# Nanobody interface edits against a Bacillus PemK domain protein

The starting design was a 126-residue nanobody, modelled with its CDR2 and CDR3 loops against a PemK domain protein from Bacillus. All structures and binding effects were evaluated in silico, and none was measured.

Target: MSNHSKGDIWMYHDPDSGKRRPGIIVGYSGPNEFDVTIAKLSSQPPRTKFDLVLENWKEIELIKPSIVRTNKLYTINANRLIFKVGKIEGEQLKWITDSVVNYIIGESH

Starting nanobody: QVQLQESGGGLVQAGGSLRLSCAASERTISDYAVGWFRQGPGKEREFAAAITQNVGSTYYADSVKGRFTISRDNDKNTVYLQMNSLKPDDTAVYYCAANKPRRLRDLYRPGGYGYWGQGTQVTVSS

Modelled complex:
């Protein structure tokens, strides 16, 4: 049912810019949902506490050192996913998803 | 700017337990990742446990997993290290440290932390 999973890194069509961009899947509601939530990747230096450095970027076949902007979340239809670049698992995925949760529940109220 | 003070060290027999405290002042401890490091006789400082800012996910060195538990009490602005089933190899000066890391590996490394306590001695007798 799902040909993508949490922790996957995909190139996707960014609906706001129309450009192809890499992102990491941080959520989806289940096998009957066609939407995924992704966090943007960037090759720029970290700017905020929510910008996390991806270790092992070469092993997951990224061209450049990259960060995850865990506060830059998009929910998109999975048909905007173009191809899988790689996958993050284990403690690094836990690290990233905790930062997403911290963004949502922290300082906002 | 965060200031850290460890306490709770002492002498204990093998198999016993101790709870270390890392009390923070000048800043709110939950805004930081906090790690416990230890330095045994003739050894380099090594990672034991960490708790992340806000959500408070916990991470452990393999050598202490299952025996040590890190926790945080936001009301007391304090991070704890509960150490159970202590072994003579756990003898060390224990330091708490704080930072706001962007890399997972910086949780595990002394160089990933910018603020340190003075240390508290734990001695486990056989």
């Amino acid at each position: 049912m799902s040909n993508h999973s949490k922790g996957d890194i995909w190139m996707y069509h960014d609906p706001d810019s129309g450009k192809r961009r890499p992102g990491i899947i941080v959520g989806y509601s289940g096998p009957n949902e066609f939407d995924v939530t992704i966090a943007k990747l960037s090759s720029q230096p970290p700017r905020t506490k929510f910008d996390l450095v991806l270790e092992n970027w070469k092993e997951i076949e990224l061209i450049k050192p990259s960060i995850v902007r865990t506060n830059k979340l998009y929910t998109i239809n999975a048909n905007r996913l173009i191809f899988k670049v790689g996958k993050i698992e284990g403690e690094q995925l836990k690290w990233i998803t905790d930062s997403v949760v911290n963004y949502i529940i922290g300082e906002s109220h | 700017q965060v200031q850290l003070q460890e306490s709770g060290g002492g002498l204990v027999q093998a198999g016993g337990s101790l709870r270390l405290s890392c009390a923070a002042s000048e800043r709110t401890i939950s805004d930081y990742a906090v790690g416990w490091f230890r330095q045994g006789p003739g050894k380099e400082r090594e990672f034991a446990a960490a708790i992340t800012q806000n959500v408070g996910s916990t991470y452990y060195a393999d050598s202490v997993k299952g025996r040590f538990t890190i926790s945080r009490d936001n009301d007391k602005n304090t991070v704890y290290l509960q150490m159970n089933s202590l072994k003579p190899d756990d003898t060390a000066v224990y330091y708490c440290a704080a930072n706001k890391p962007r890399r997972l590996r910086d949780l595990y490394r002394p160089g990933g932390y910018g603020y340190w306590g003075q240390g508290t001695q734990v001695t486990v007798s056989s």

Residues are numbered sequentially along each chain, not by an antibody scheme. CDR2 lay along the target's helical residues from Glu91 to Asn102. CDR3 reached from the target's Pro46, past strand residue Val53 and loop residue Glu55, to Glu91 and Trp95. Each design was compared with the baseline, the best design up to that point.

## 1. Arginine 102 to asparagine

The binder's Arg102, in CDR3, rested against the target's Pro46 and hydrogen-bonded to the backbone of Thr48 and, through its own backbone, to that of Val53. The edit was predicted to be favorable for binding and entered the baseline. Asparagine kept these contacts and added a hydrogen bond to the Asp51 backbone, suggesting that a short amide suited these backbone groups better.

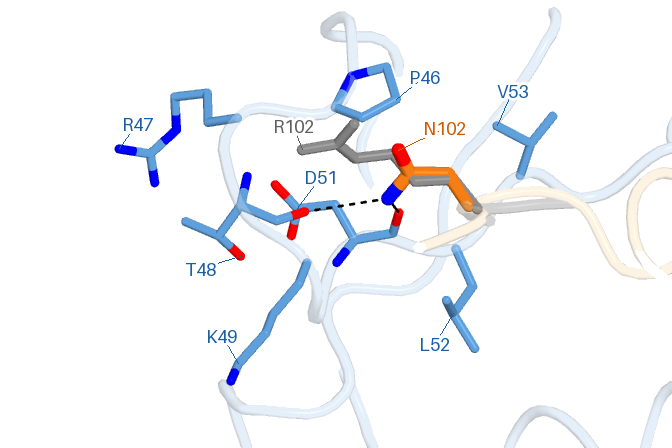
Arginine 102 to asparagine near the target's Pro46, Thr48, Asp51 and Val53, with the old side chain gray, the new one orange and target residues blue. The close-ups each come from a single predicted structure, whose polar contacts are dashed; only those that persist from model to model count as bonds in the text.

## 2. Arginine 103 to leucine and arginine 105 to histidine

These CDR3 arginines touched the target's Val53 and Glu55, respectively. Following the edits, the complex showed impaired predicted binding. No reliable pose emerged. Losing positive charge near Glu55 may have mattered, but the two effects could not be separated.

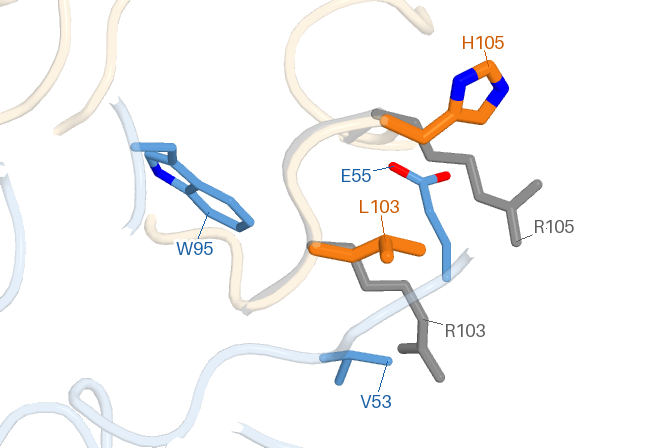
Arginine 103 to leucine and arginine 105 to histidine, with the target's Val53, Glu55 and Trp95.

## 3. Tyrosine 108 to aspartate

Tyr108, in CDR3, hydrogen-bonded to the target's Glu91. Aspartate made for a far worse binder in the model. The nanobody could not be placed with certainty, plausibly because a hydrogen-bond donor had given way to a charge that would repel Glu91.

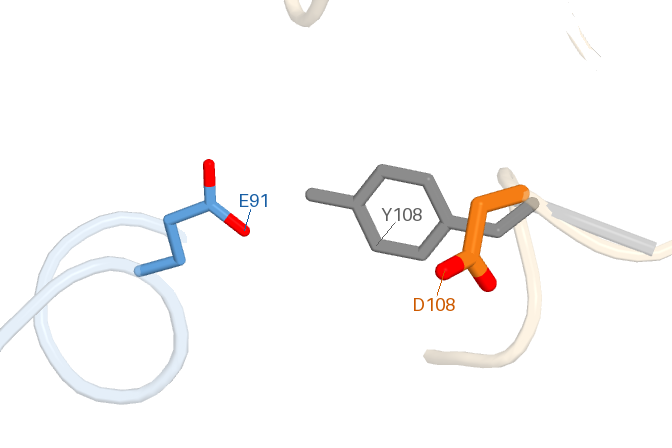
Tyrosine 108 to aspartate, laid onto the earlier pose beside the target's Glu91.

## 4. Arginine 103 to phenylalanine

This time the binder's Arg103, which touched the target's Val53, was changed alone. The short version was likely worse binding. The pose was uncertain and offered no explanation, although a neutral ring could not complement the nearby Glu55 as arginine might.

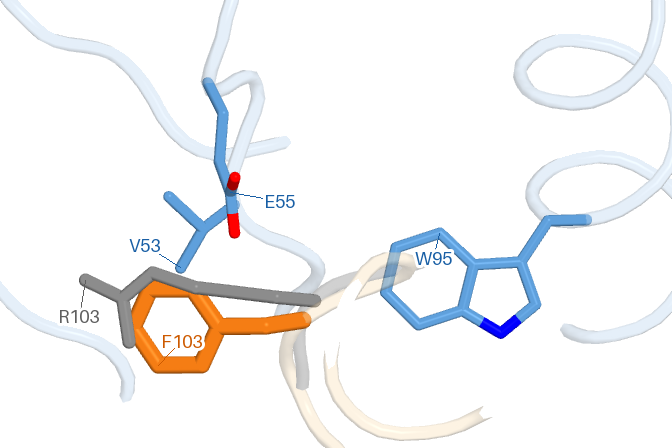
Arginine 103 to phenylalanine, with the target's Val53, Glu55 and Trp95.

## 5. Glutamine 53 to lysine and tyrosine 108 to methionine

Gln53, in CDR2, made a backbone hydrogen bond to the target's Asn102, while Tyr108 bonded to Glu91. The pair was computed to be unfavorable for binding. Lysine kept its backbone bond but approached the target's like-charged Lys49, and methionine only grazed Glu91. The binder's Val55 gained contact with Ile105, while Asn54 and Pro101 lost their packing against the target's Asn102 and Trp95. Either edit could have been responsible.

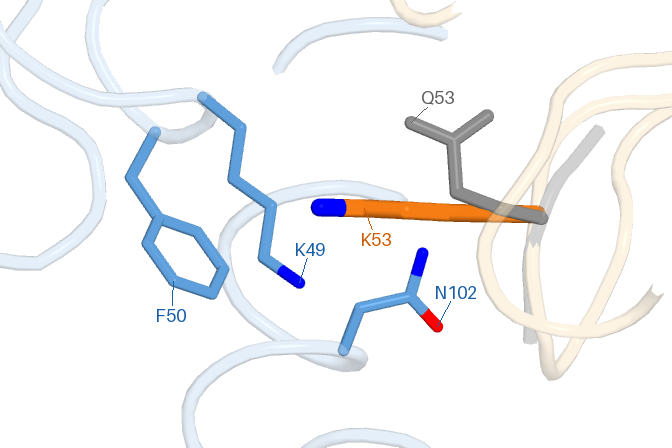
Glutamine 53 to lysine, with the target's Lys49, Phe50 and Asn102.

## 6. Asparagine 54 to tryptophan and tyrosine 59 to threonine

In CDR2, Asn54 touched the target's Asn102 and hydrogen-bonded to Glu107, while Tyr59 lay against Glu91 and Lys94. Following these edits, the complex showed improved predicted binding, and both were carried forward. Tryptophan lay against the target's Asn102 and Glu107, threonine scarcely reached Glu91, and the binder's Thr58 lost its backbone bond to Lys94. The broad indole surface may have outweighed those losses, but neither edit was tested alone.

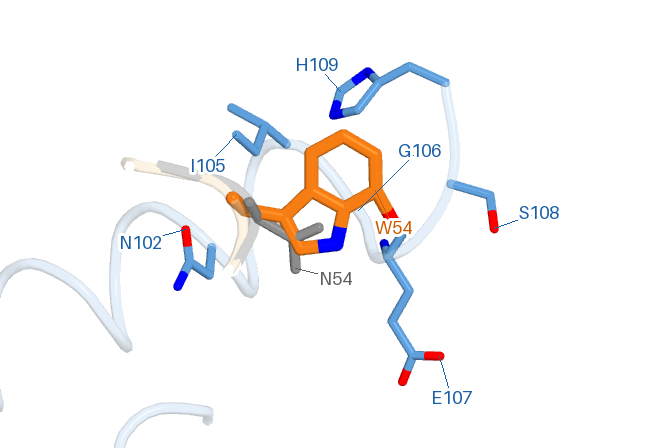
Asparagine 54 to tryptophan, with the target's Asn102, Gly106 and Glu107.

## 7. Proline 101 to threonine and tyrosine 108 to aspartate

Pro101, in CDR3, sat against the target's Trp95, and Tyr108 both touched and hydrogen-bonded to Glu91. Together the edits made for a far worse predicted binder, with no dependable pose. Aspartate had already done comparable harm alone, so the effect of threonine remained unknown.

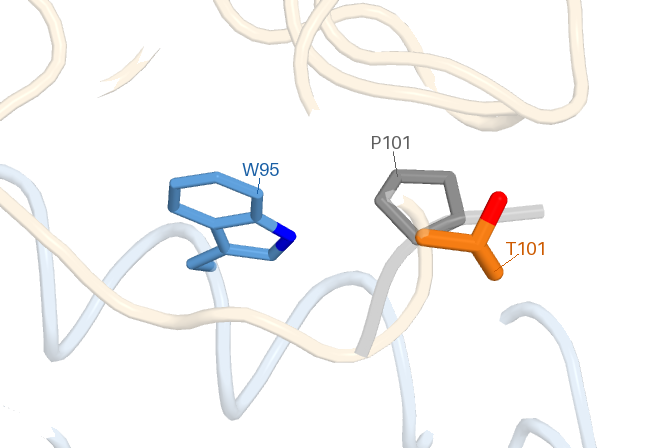
Proline 101 to threonine, beside the target's Trp95.

## 8. Leucine 107 to aspartate

Leu107, in CDR3, also rested on the target's Trp95. In short, binding was likely much worse. The model settled on no clear arrangement, probably because a carboxylate is costly to bury against an aromatic ring and replaces little of leucine's hydrophobic contact.

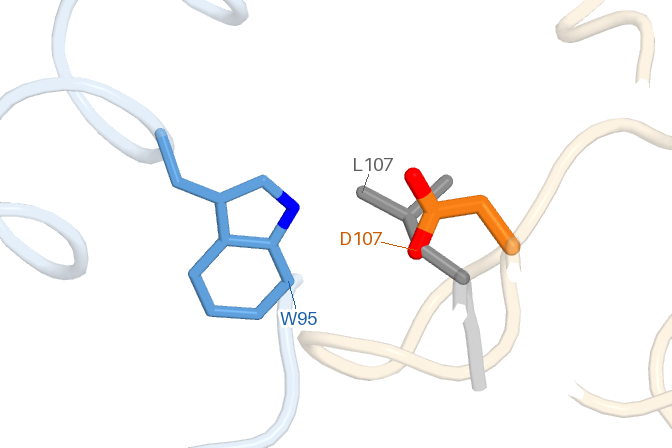
Leucine 107 to aspartate, beside the target's Trp95.

## 9. Threonine 59 to lysine

The baseline's Thr59 made only marginal contact with the target's Glu91. Lysine was predicted to favor binding and was retained. It lay along Glu91 and formed a salt bridge with it, apparently supplying the reach and charge that threonine lacked.

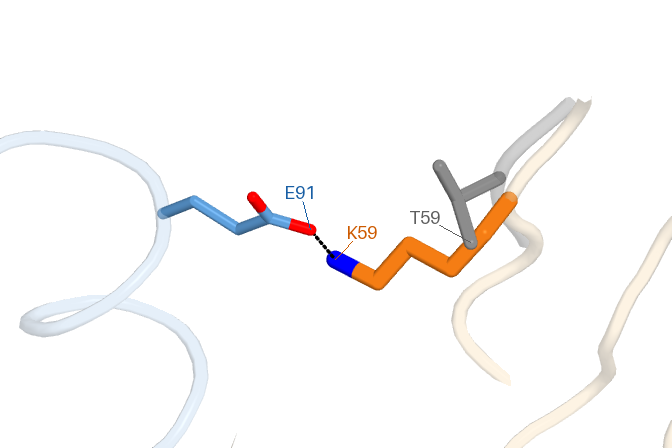
Threonine 59 to lysine, beside the target's Glu91.

## 10. Aspartate 31 to leucine and valine 55 to histidine

Asp31, in CDR1, brushed the target's Glu107. Val55, in CDR2, nestled against Asp98 and Val101 and made a backbone hydrogen bond to the target's Asn102. After both edits, the complex showed severely impaired modelled binding. Leucine gained contact with Glu107, but histidine only skimmed the helix, the backbone bond disappeared, and the binder's Trp54 lost contact with Gly106. The larger ring may have unseated CDR2, although its effect was not isolated.

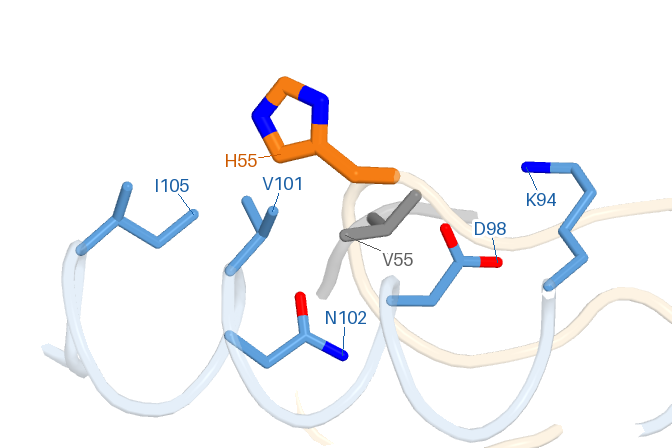
Valine 55 to histidine, with the target's Lys94, Asp98, Val101, Asn102 and Ile105.

## 11. Threonine 28 to glycine

Thr28, in CDR1, had no consistent contact with the target. Glycine made for an essentially unchanged binder in the prediction and was not adopted. It formed no lasting contact either, as expected of a position outside the interface.

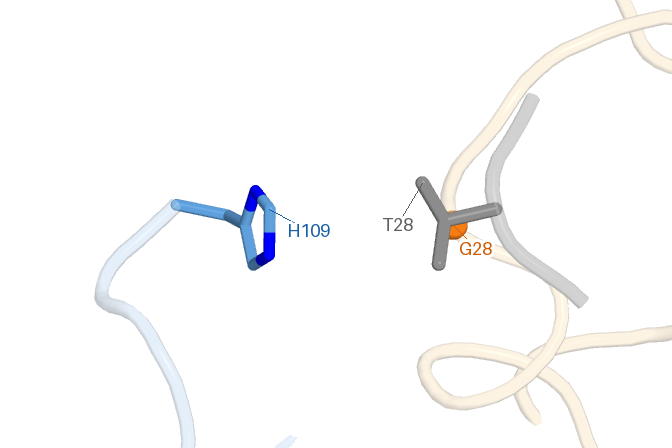
Threonine 28 to glycine, with the target's His109.

## 12. Arginine 105 to serine

The binder's Arg105 lay against the target's Glu55 and, in this baseline, formed a salt bridge with it. The outcome, briefly, was likely better binding, and serine joined the baseline. It hydrogen-bonded to Glu55 through both backbone and side chain, and the neighboring Leu104 gained a backbone bond to the same residue. A small hydroxyl side chain may have let the loop settle around the carboxylate, more than repaying the lost salt bridge.

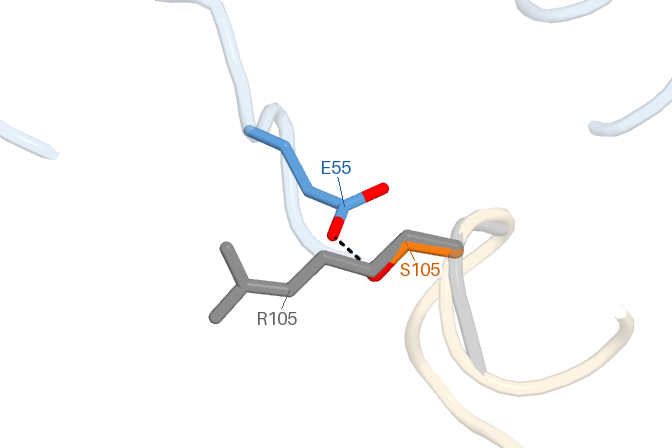
Arginine 105 to serine, beside the target's Glu55.

## 13. Proline 101 to arginine and leucine 104 to arginine

Both CDR3 residues touched the target's Trp95, and Leu104 also met Glu91 and Gln92 and bonded to Glu55 through its backbone. The pair was predicted to be strongly unfavorable for binding. No trustworthy pose was found. Long, charged side chains probably disrupted the nonpolar cover over Trp95, though neither could be singled out.

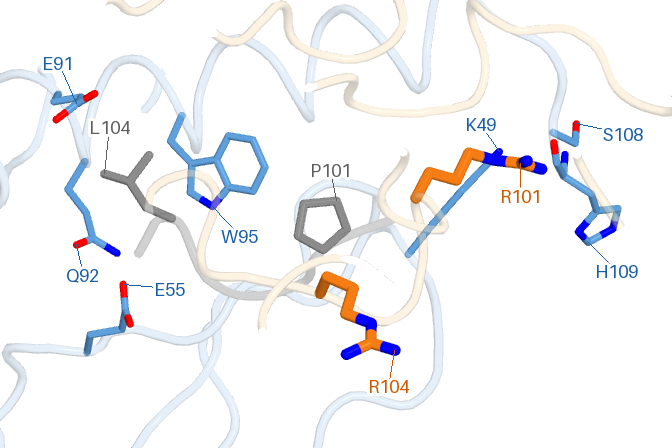
Proline 101 and leucine 104 to arginine, laid onto the earlier pose near the target's Glu55, Glu91, Gln92 and Trp95.

## 14. Valine 55 to phenylalanine and asparagine 102 to phenylalanine

The binder's Val55 sat against the target's Asp98 and Val101, and the binder's Asn102 bonded to the Thr48 and Asp51 backbones. Following these edits, the complex showed greatly impaired computed binding. Both rings kept the packing contacts, and the backbone pairing with Val53 survived. However, position 55 lost its backbone bond to the target's Asn102, and position 102 lost its bonds to Thr48 and Asp51. Either loss could have contributed.

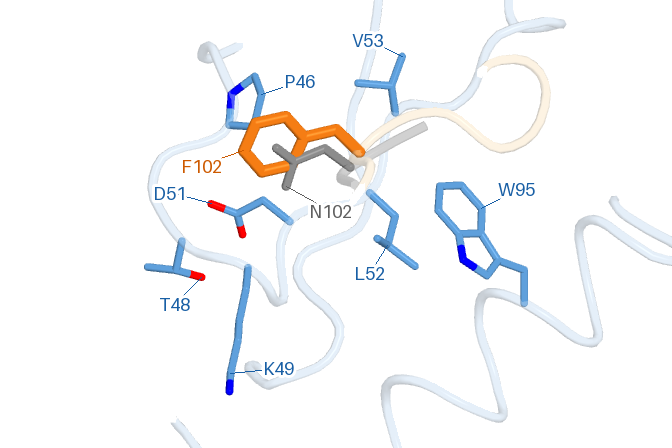
Asparagine 102 to phenylalanine, with the target's Pro46, Thr48, Asp51 and Val53.

## 15. Tyrosine 108 to histidine

The binder's Tyr108 still touched and hydrogen-bonded to the target's Glu91. Histidine made for a worse predicted binder. It held no stable target contact, although the binder's Lys100 newly touched Lys49. Histidine can donate hydrogen bonds but was presumably too short to reach Glu91.

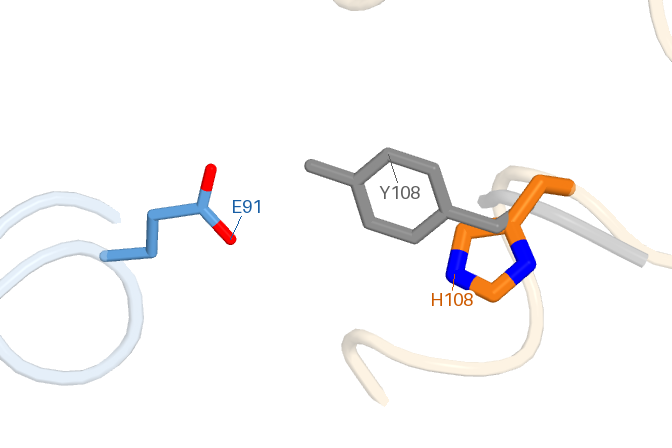
Tyrosine 108 to histidine, with the target's Glu91.

## 16. Arginine 103 to glutamate

The binder's Arg103 now lay against both Val53 and Glu55 of the target. Put briefly, binding was likely worse. Glutamate kept the Val53 contact but brought a negative charge close to Glu55, suggesting repulsion.

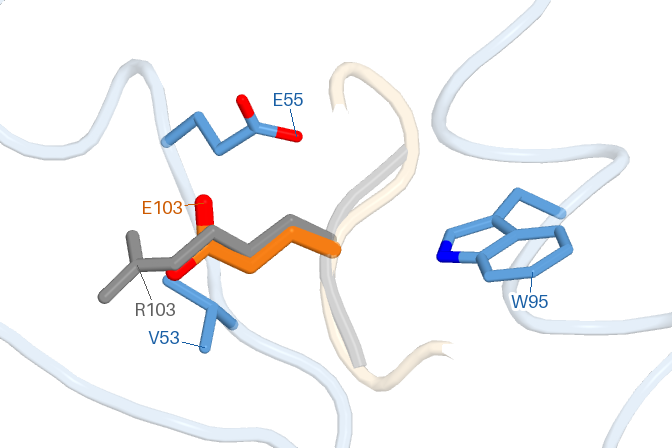
Arginine 103 to glutamate, with the target's Val53, Glu55 and Trp95.

## 17. Arginine 103 to asparagine

This edit replaced the same arginine, against the target's Val53 and Glu55, with a neutral amide. It was predicted to be unfavorable for binding. Asparagine kept both contacts and added a hydrogen bond to Glu55, so the contacts did not explain the decline. Every replacement tried here lacked arginine's positive charge and length, and either might have mattered.

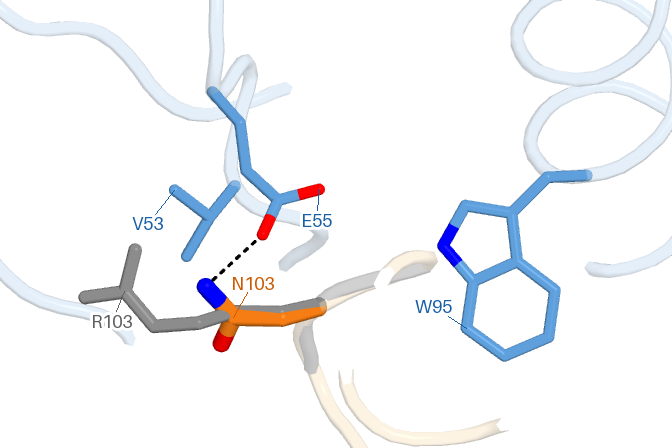
Arginine 103 to asparagine, with the target's Val53, Glu55 and Trp95.

## The best design and the target's preferences

Design 12 was the best overall, carrying Trp54, Lys59, Asn102 and Ser105. Its interface was modelled with confidence, and its predicted binding was far better than that of the starting design.

Final nanobody: QVQLQESGGGLVQAGGSLRLSCAASERTISDYAVGWFRQGPGKEREFAAAITQWVGSTKYADSVKGRFTISRDNDKNTVYLQMNSLKPDDTAVYYCAANKPNRLSDLYRPGGYGYWGQGTQVTVSS

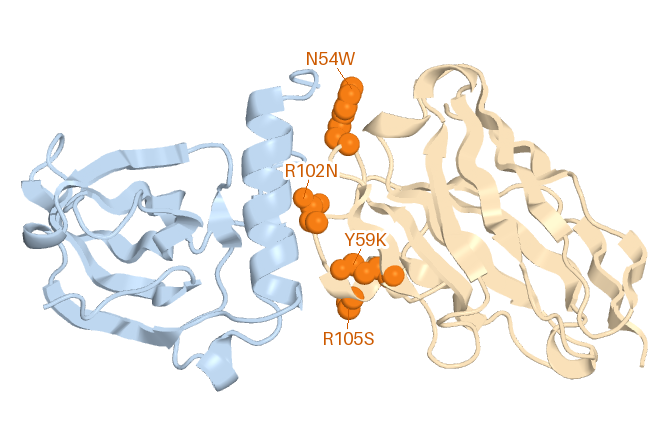
The final complex, with the target pale blue, the binder pale orange and side chains that differ from the start as orange spheres.

The predictions favored nonpolar cover for the target's Trp95, supplied by the binder's Pro101, Leu104 and Leu107, of which only Leu107 was tested alone. The target's Glu91 was best served by long hydrogen-bond donors, Lys59 and Tyr108. Short polar side chains were preferred at binder positions 102 and 105, with asparagine facing the Thr48 and Asp51 backbones and serine facing Glu55, while position 103 favored arginine. In CDR2, the model supported a compact Val55 against the helix and a broad Trp54 beside it, though that evidence came from paired edits.

The predictions argued against acidic residues facing the target's Glu55 or Glu91, charge against Trp95, shorter side chains at binder position 108 and, more tentatively, rings at binder positions 55 and 102.